# Design review: a minibinder against EspC

The target was the excreted virulence factor EspC (Type VII ESX diderm) from Kribbella.

Target sequence: MSQPMEDRTVTANQARAEYEAKCQEIKGIETAKRYLEELLSKLMQRCEPLVAFHTVGDTMYAVDSFWMLLNMYADAERKLSDAKAARDYTYAVWQSASAEPHRG

Starting binder sequence: MKEAEERLKKMSLEELDELEEKLEKKYEGDEMALFKIHLIIGLAPMAKAGAGGAAEVIENFLKDEENSKFIEKVLN

Computed backbone of the complex, before any changes:
């Protein structure tokens, strides 16, 4: 049995599905980043009274909270970068599996 | 402790906003209480989605028995 021609619709459909899943993952990460940005902004507005009164325990609690939130944000940034790279890879696989780079 | 976290995660964004506004009025002038209130309510949607770290911060807050009782009272 000779090898079939390059038309592998199953492979192209699988690559397209993976691409679309990564697009959805990216949207989810961007939503989580928006929640973190809003929370960080809200908490920054509350920090001035704590600084003005210089209570050590309260200051340390606020610092620890910002550290945790900033680490969560940095992690989301890394996951977003990885997901975008995976999206671009799966897009390229989908285009290659289509066997024809015609655009128009 | 875990019960209060689950209650917060079940609340809609609108319910959380209303709760936050109610608590802002109740704790006006207590800036550390307000900081903690905003932190916990803001983290609830992220903990529901499984975002890293959010559930841990909520759990640490609720380890304090007075904080846990406070949240339960407001939620009920």
């Amino acid at each position: 049995m000779s090898q079939p021609m390059e038309d592998r619709t199953v492979t192209a459909n699988q690559a397209r599905a993976e691409y679309e899943a990564k697009c959805q993952e990216i949207k989810g990460i961007e939503t989580a980043k928006r929640y973190l940005e809003e929370l960080l902004s809200k908490l920054m507005q509350r920090c001035e009274p704590l600084v003005a009164f210089h209570t050590v325990g309260d200051t340390m609690y606020a610092v620890d909270s910002f550290w945790m939130l900033l680490n969560m944000y940095a992690d989301a940034e890394r996951k977003l970068s990885d997901a975008k790279a995976a999206r671009d890879y799966t897009y390229a696989v989908w285009q290659s599996a289509s066997a024809e780079p015609h655009r128009g | 402790m875990k019960e209060a976290e689950e209650r917060l995660k079940k609340m809609s964004l609108e319910e959380l906003d209303e709760l936050e506004e109610k608590l802002e009025k109740k704790y006006e002038g207590d800036e550390m209480a307000l900081f903690k209130i905003h932190l916990i309510i803001g983290l609830a949607p992220m903990a529901k989605a499984g975002a890293g770290g959010a559930a841990e911060v909520i759990e640490n807050f609720l380890k304090d028995e007075e904080n846990s009782k406070f949240i339960e009272k407001v939620l009920n």

Every structure and binding effect described here was predicted by computation, and none was measured.

## Step 1: p.Phe35Arg + p.Leu39Tyr

The predicted effect of p.Phe35Arg + p.Leu39Tyr on target engagement was a large reduction relative to the parent sequence, here the starting binder. Binder Phe35, in helix 3, had lain among target Leu43, Leu50, Tyr61, Ala62, Ser65 and Phe66, while binder Leu39 met target Leu69. The variant could not be placed reliably on the target. A charge in that mostly nonpolar pocket was a plausible cause, although the bulkier tyrosine may also have contributed. Both edits were dropped.

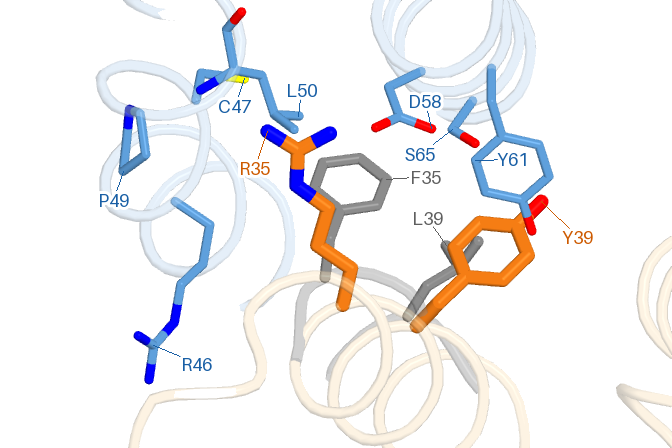
Binder p.Phe35Arg + p.Leu39Tyr is overlaid on the earlier pose near target Leu50, Tyr61 and Ser65, with old side chains gray, new ones orange and target residues blue. Here and below, any dashes link polar atoms that lie close in one sampled model; the text goes by what most predictions agree on, which may be fewer bonds.

## Step 2: p.Phe35Ile

What p.Phe35Ile produced was much weaker predicted binding. Again no dependable pose emerged, so no new contacts could be assigned. Isoleucine kept the position hydrophobic, but it is smaller than phenylalanine and branches next to the backbone. The result suggested that the pocket needed the reach and flat shape of the ring as well as a nonpolar surface. Phe35 stayed.

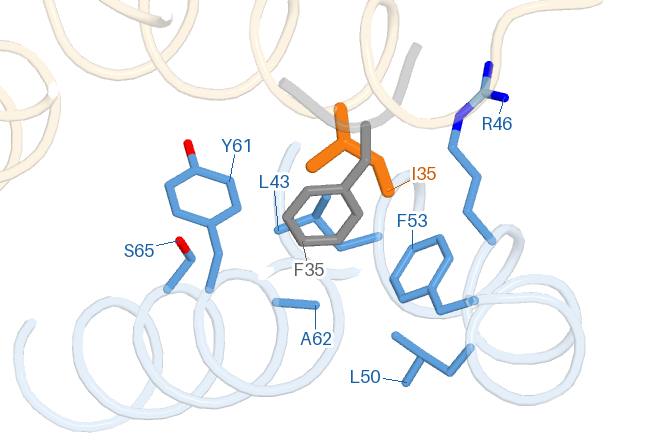
Binder p.Phe35Ile is shown with target Leu43, Leu50, Tyr61 and Ser65.

## Step 3: p.Met46Ala

Against the target, the p.Met46Ala variant was predicted to perform better than the parent sequence. Binder Met46, further along helix 3, had rested against target Tyr35 and Leu36, whereas alanine only grazed these and Ala32. Elsewhere, binder Phe35 gained target Cys47, binder Leu43 gained target Met72, and binder Ala49 reached target Thr31, though binder Glu31 lost its packing with target Pro49. Removing the long side chain may have let the helix settle more favorably. The variant became the parent sequence.

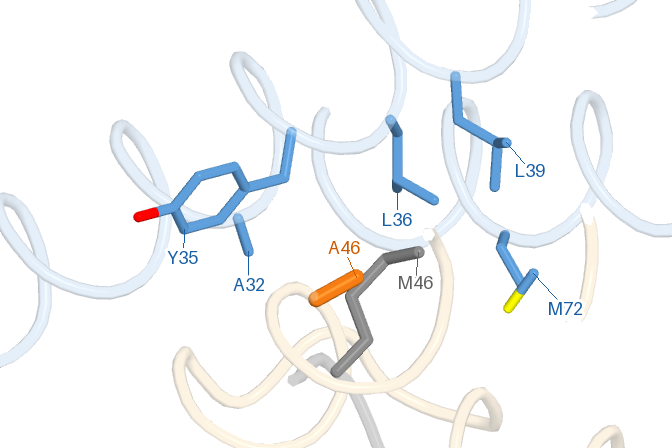
Binder p.Met46Ala is shown with target Ala32, Tyr35 and Leu36.

## Step 4: p.Leu43Ala

With p.Leu43Ala, predicted target engagement was reduced relative to the parent sequence. Binder Leu43, in helix 3, had bridged target Leu39 and Met72, and alanine kept only a faint contact with the former. Binder Leu39 also lost target Leu69, and binder Phe61 lost target Tyr61. The leucine probably filled a hydrophobic space that a methyl group could not, so it was retained.

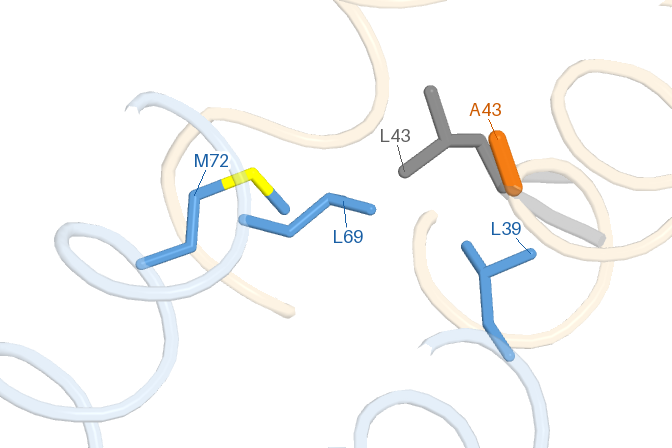
Binder p.Leu43Ala is shown with target Leu39, Leu69 and Met72.

## Step 5: p.Pro45Lys + p.Phe70Ile

The pair p.Pro45Lys + p.Phe70Ile produced tighter predicted binding. Binder position 45 lay against target Tyr35 as either proline or lysine, and position 70, in helix 5, had no lasting target contact in either form. The only other difference was that binder Phe61 lost its packing with target Tyr61, so the contacts did not explain the gain. Replacing proline may have steadied helix 3 by restoring a backbone hydrogen bond, but neither edit was tested alone. Both were carried forward.

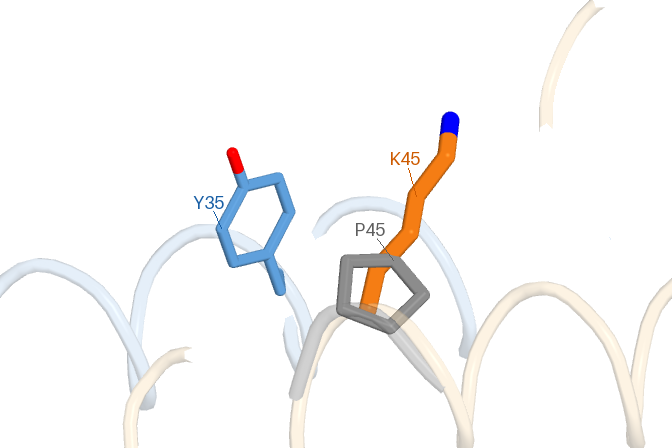
Binder p.Pro45Lys is shown with target Tyr35.

## Step 6: p.His38Asp + p.Val57Ala

The p.His38Asp + p.Val57Ala variant performed better against the target than the parent sequence in the prediction. Binder His38, in helix 3, had contacted target Lys42 and hydrogen-bonded to target Arg46; aspartate instead formed a salt bridge with Arg46. In helix 4, binder Val57 had touched target Met68 and Met72, and alanine kept only Met68.

Binder Glu24 also regained a salt bridge to target Arg46, binder Leu43 reached target Met68, and binder Asn67 hydrogen-bonded to target Tyr61. An acid plausibly suited this basic patch, though its share could not be separated from that of the smaller residue at 57. Both edits joined the parent sequence.

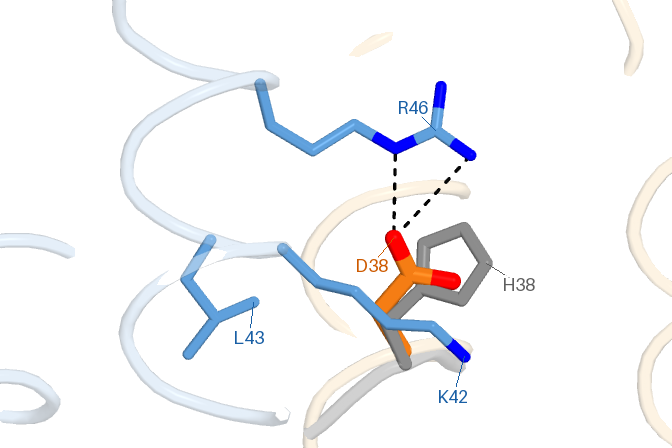
Binder p.His38Asp is shown with target Lys42, Leu43 and Arg46.

## Step 7: p.Phe35Ser

The computed effect of p.Phe35Ser was reduced target engagement relative to the parent sequence. Binder Phe35 had been enclosed by target Leu43, Cys47, Phe53, Tyr61, Ala62, Ser65 and Phe66. Serine touched only target Arg46 and Tyr61, with a backbone hydrogen bond to the latter. Binder Leu39 picked up target Tyr61 and Met68, while binder Asn67 lost its hydrogen bond. The new contacts apparently could not compensate for a vacated pocket, and the edit was dropped.

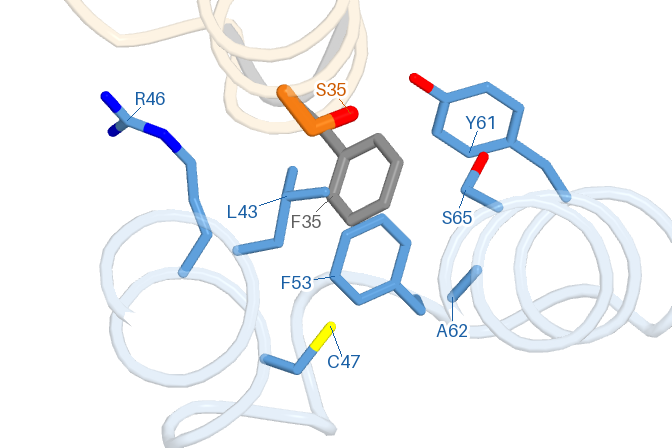
Binder p.Phe35Ser is shown with target Leu43, Arg46, Phe53 and Tyr61.

## Step 8: p.Leu34Gln + p.Phe61Ile

What p.Leu34Gln + p.Phe61Ile produced was essentially unaltered predicted binding. Binder Leu34, in helix 3, had leaned on target Arg46, and glutamine kept that contact while adding a hydrogen bond. Binder position 61, in helix 4, only brushed target Tyr61 before and after. Meanwhile, binder Leu43 lost target Met68 and binder Asn67 lost its hydrogen bond. These losses may have offset the new bond, or it may have added little over bonding to water. Neither edit was kept.

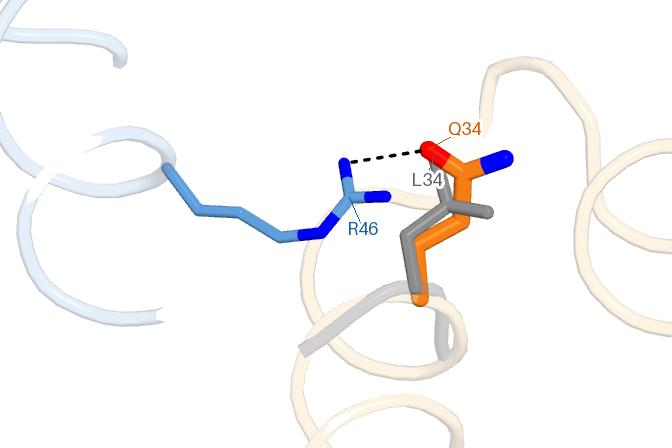
Binder p.Leu34Gln is shown with target Arg46.

## Step 9: p.Glu31His + p.Ala54Met

Against the target, the p.Glu31His + p.Ala54Met variant was predicted to perform worse than the parent sequence. Binder Glu31, early in helix 3, had skimmed target Arg46, Ala52 and Phe53, and histidine skimmed only Phe53. In helix 4, binder Ala54 had lightly touched target Met72, whereas methionine pressed against both Met72 and Leu36. Binder Leu43 lost target Met68. The added bulk may have disturbed neighboring packing, but the edits were not separated, and both were dropped.

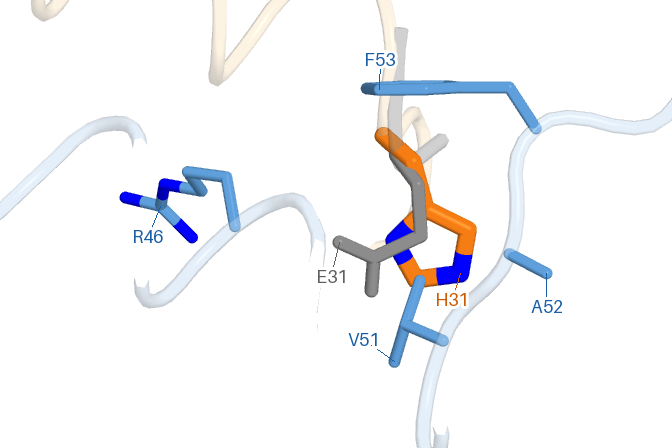
Binder p.Glu31His is shown with target Arg46, Ala52 and Phe53.

## Step 10: p.Leu13Val + p.Glu31Gln

With p.Leu13Val + p.Glu31Gln, modelled target engagement was comparable to that of the parent sequence. Binder Leu13, in helix 2, had sat against target Tyr35, which the shorter valine scarcely reached. Glutamine at binder position 31 remained marginal, near target Arg46 and Phe53. Neither the leucine's length nor the glutamate's charge appeared essential. The parent sequence was unchanged.

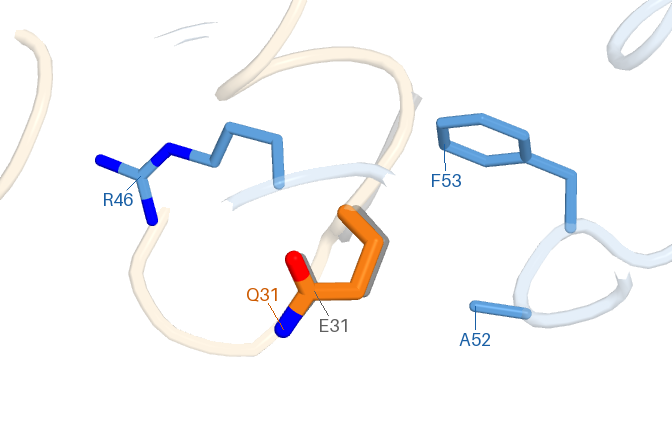
Binder p.Glu31Gln is shown with target Arg46, Ala52 and Phe53.

## Step 11: p.Phe35Asn + p.Lys45Met

The pair p.Phe35Asn + p.Lys45Met produced much weaker predicted binding. Asparagine at binder position 35 gave up the ring's pocket contacts and met only target Leu50, while methionine at 45 lay against target Tyr35 as lysine had. Binder Met32 traded target Phe53 for Leu50, and both the salt bridge from binder Glu24 and the hydrogen bond from binder Asn67 disappeared. Earlier steps made the loss of Phe35 the likelier cause, though the methionine could not be excluded. Neither edit was retained.

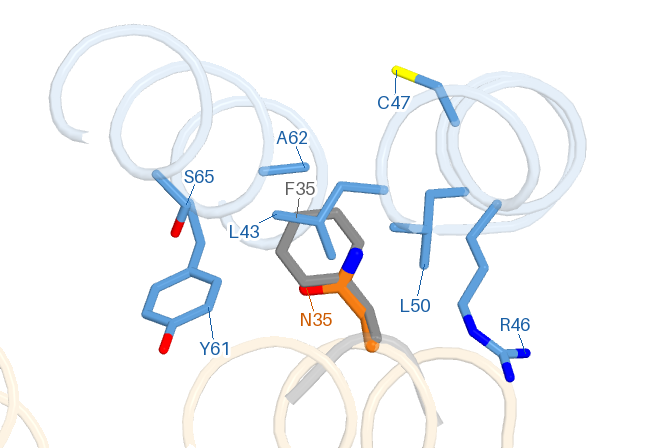
Binder p.Phe35Asn is shown with target Leu43, Leu50, Tyr61 and Ser65.

## Step 12: p.Glu31Arg

The p.Glu31Arg variant was predicted to perform on par with the parent sequence against the target. Where binder Glu31 had made only glancing contacts, arginine hydrogen-bonded to the backbone of target Arg46 and rested on target Ala52. Tolerance of a full charge reversal suggested that this position lay at the rim of the interface and contributed little. The edit was not adopted.

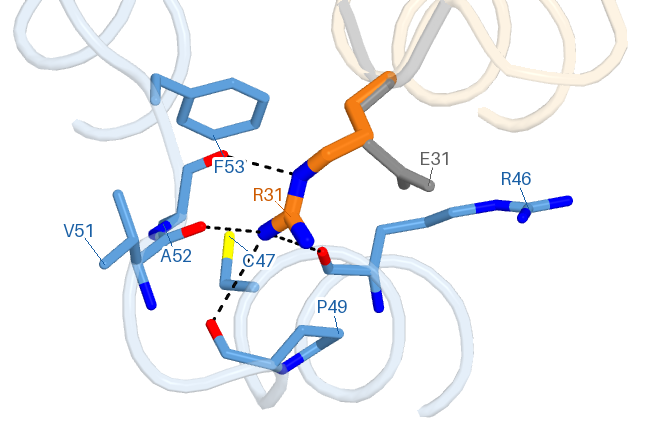
Binder p.Glu31Arg is shown with target Arg46, Ala52 and Phe53.

## Step 13: p.Leu43Gln + p.Ala49Ile

The predicted effect of p.Leu43Gln + p.Ala49Ile on target engagement was a reduction relative to the parent sequence. Binder Leu43 had nestled against target Met68 and Met72, whereas glutamine only grazed target Leu39, Met68 and Leu69. At binder position 49, late in helix 3, isoleucine met the same target Thr31, Ala32 and Tyr35 as alanine had. Lost hydrophobic packing at 43 would agree with step 4, although crowding at 49 remained possible. Both edits were dropped.

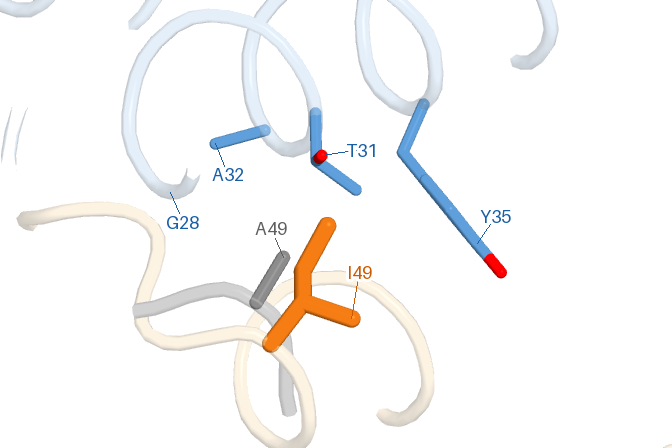
Binder p.Ala49Ile is shown with target Gly28, Thr31, Ala32 and Tyr35.

## Step 14: p.Ala46Ile + p.Ala51Tyr

What p.Ala46Ile + p.Ala51Tyr produced was about the same predicted binding. Isoleucine at binder position 46 added target Tyr35 to alanine's contact with target Leu36. Binder Ala51, in a loop, had only skirted target Ala32, Leu36 and Met72. Tyrosine lay along target Met72, Asp75 and Ala76, hydrogen-bonding to Asp75 and to the Met72 backbone. The contacts did not explain why this larger footprint brought no gain. Position 46 could evidently hold more than alanine, at least in this pairing, but neither edit was kept.

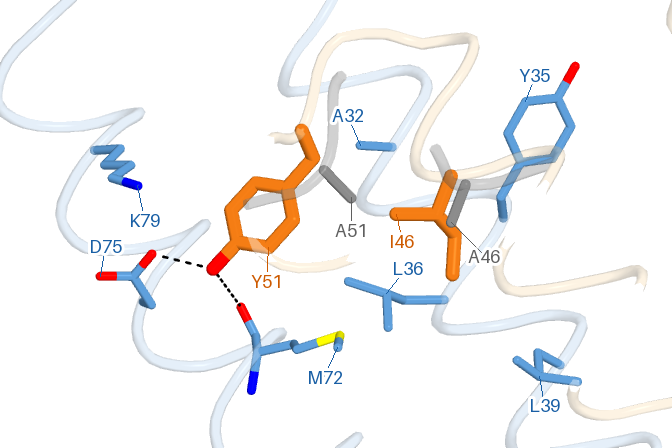
Binder p.Ala46Ile + p.Ala51Tyr is shown with target Tyr35, Leu36, Met72 and Asp75.

## Step 15: p.Phe35His + p.Gly53Gln

Against the target, the p.Phe35His + p.Gly53Gln variant was computed to perform worse than the parent sequence. Histidine at binder position 35 kept target Leu43, Tyr61 and Ala62 and hydrogen-bonded to Ser65, but lost Cys47, Phe53 and Phe66. In the binder loop, Gly53 had just reached target Met72, and glutamine contacted both Met72 and Asp75. The smaller, more polar ring probably filled the pocket less well, though replacing a flexible loop glycine may also have had a cost. Both edits were dropped.

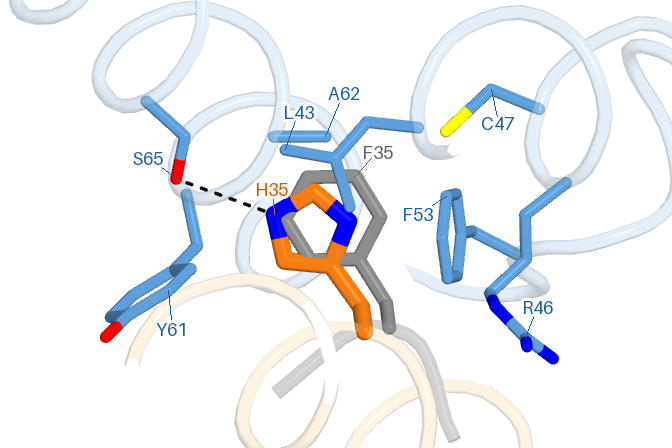
Binder p.Phe35His is shown with target Leu43, Phe53, Tyr61 and Ser65.

## Step 16: p.Leu13Val

With p.Leu13Val alone, predicted target engagement was comparable to that of the parent sequence. As in step 10, shortening binder Leu13 left only a slight contact with target Tyr35. Isolating the edit supported the inference that this packing mattered little. Leu13 stayed.

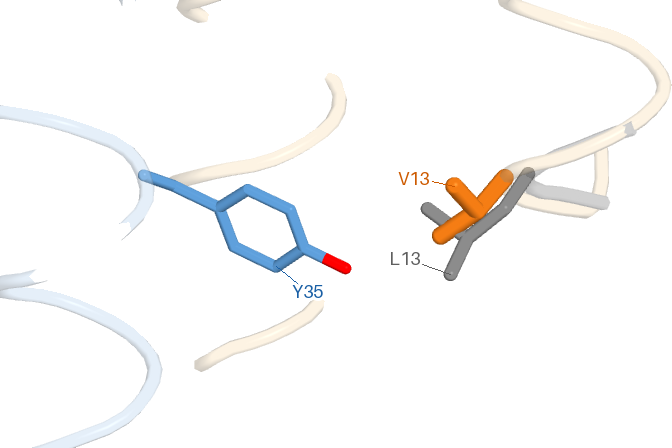
Binder p.Leu13Val is shown with target Tyr35.

## The resulting design

The best design was the parent sequence established in step 6, carrying p.His38Asp + p.Pro45Lys + p.Met46Ala + p.Val57Ala + p.Phe70Ile. It was predicted to bind far better than the starting binder, with a confidently modelled interface.

Final binder sequence: MKEAEERLKKMSLEELDELEEKLEKKYEGDEMALFKIDLIIGLAKAAKAGAGGAAEAIENFLKDEENSKIIEKVLN

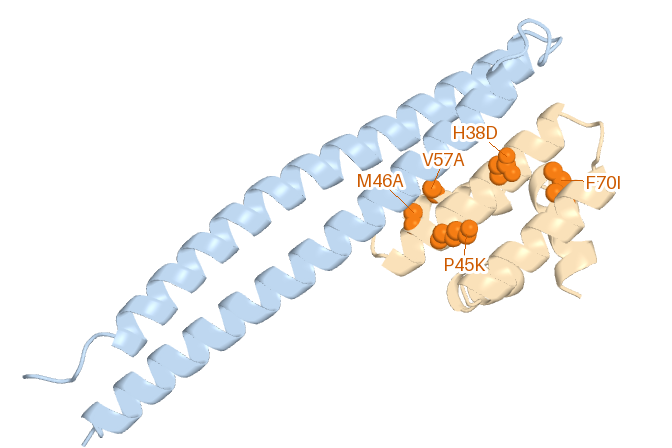
The whole final complex is shown with the target pale blue, the binder pale orange and the side chains that differ from the start as orange spheres.

## What the predictions favored

The predictions favored an interface built on binder helix 3. Position 35 needed a large, flat, nonpolar side chain for the pocket around target Leu43, Phe53, Tyr61 and Phe66, and every variant without phenylalanine there fared worse. Position 43 favored leucine against target Met68 and Met72 over a small or polar residue. Binder Met32, Lys36 and Leu39 supplied surrounding packing, though none was tested alone.

The best design met target Lys42 with binder Glu20, and target Arg46 with binder Glu24 and Asp38, consistent with a preference for acids along that edge. Alanine was favored over methionine at binder position 46. Lysine in place of proline at 45, alanine at 57 and isoleucine at 70 belonged to favorable pairs and could not be credited individually. Binder positions 13 and 31 appeared fairly permissive.

The predictions argued against weakening the hydrophobic anchors at binder positions 35 and 43, and against counting extra peripheral bulk or hydrogen bonds as gains in themselves.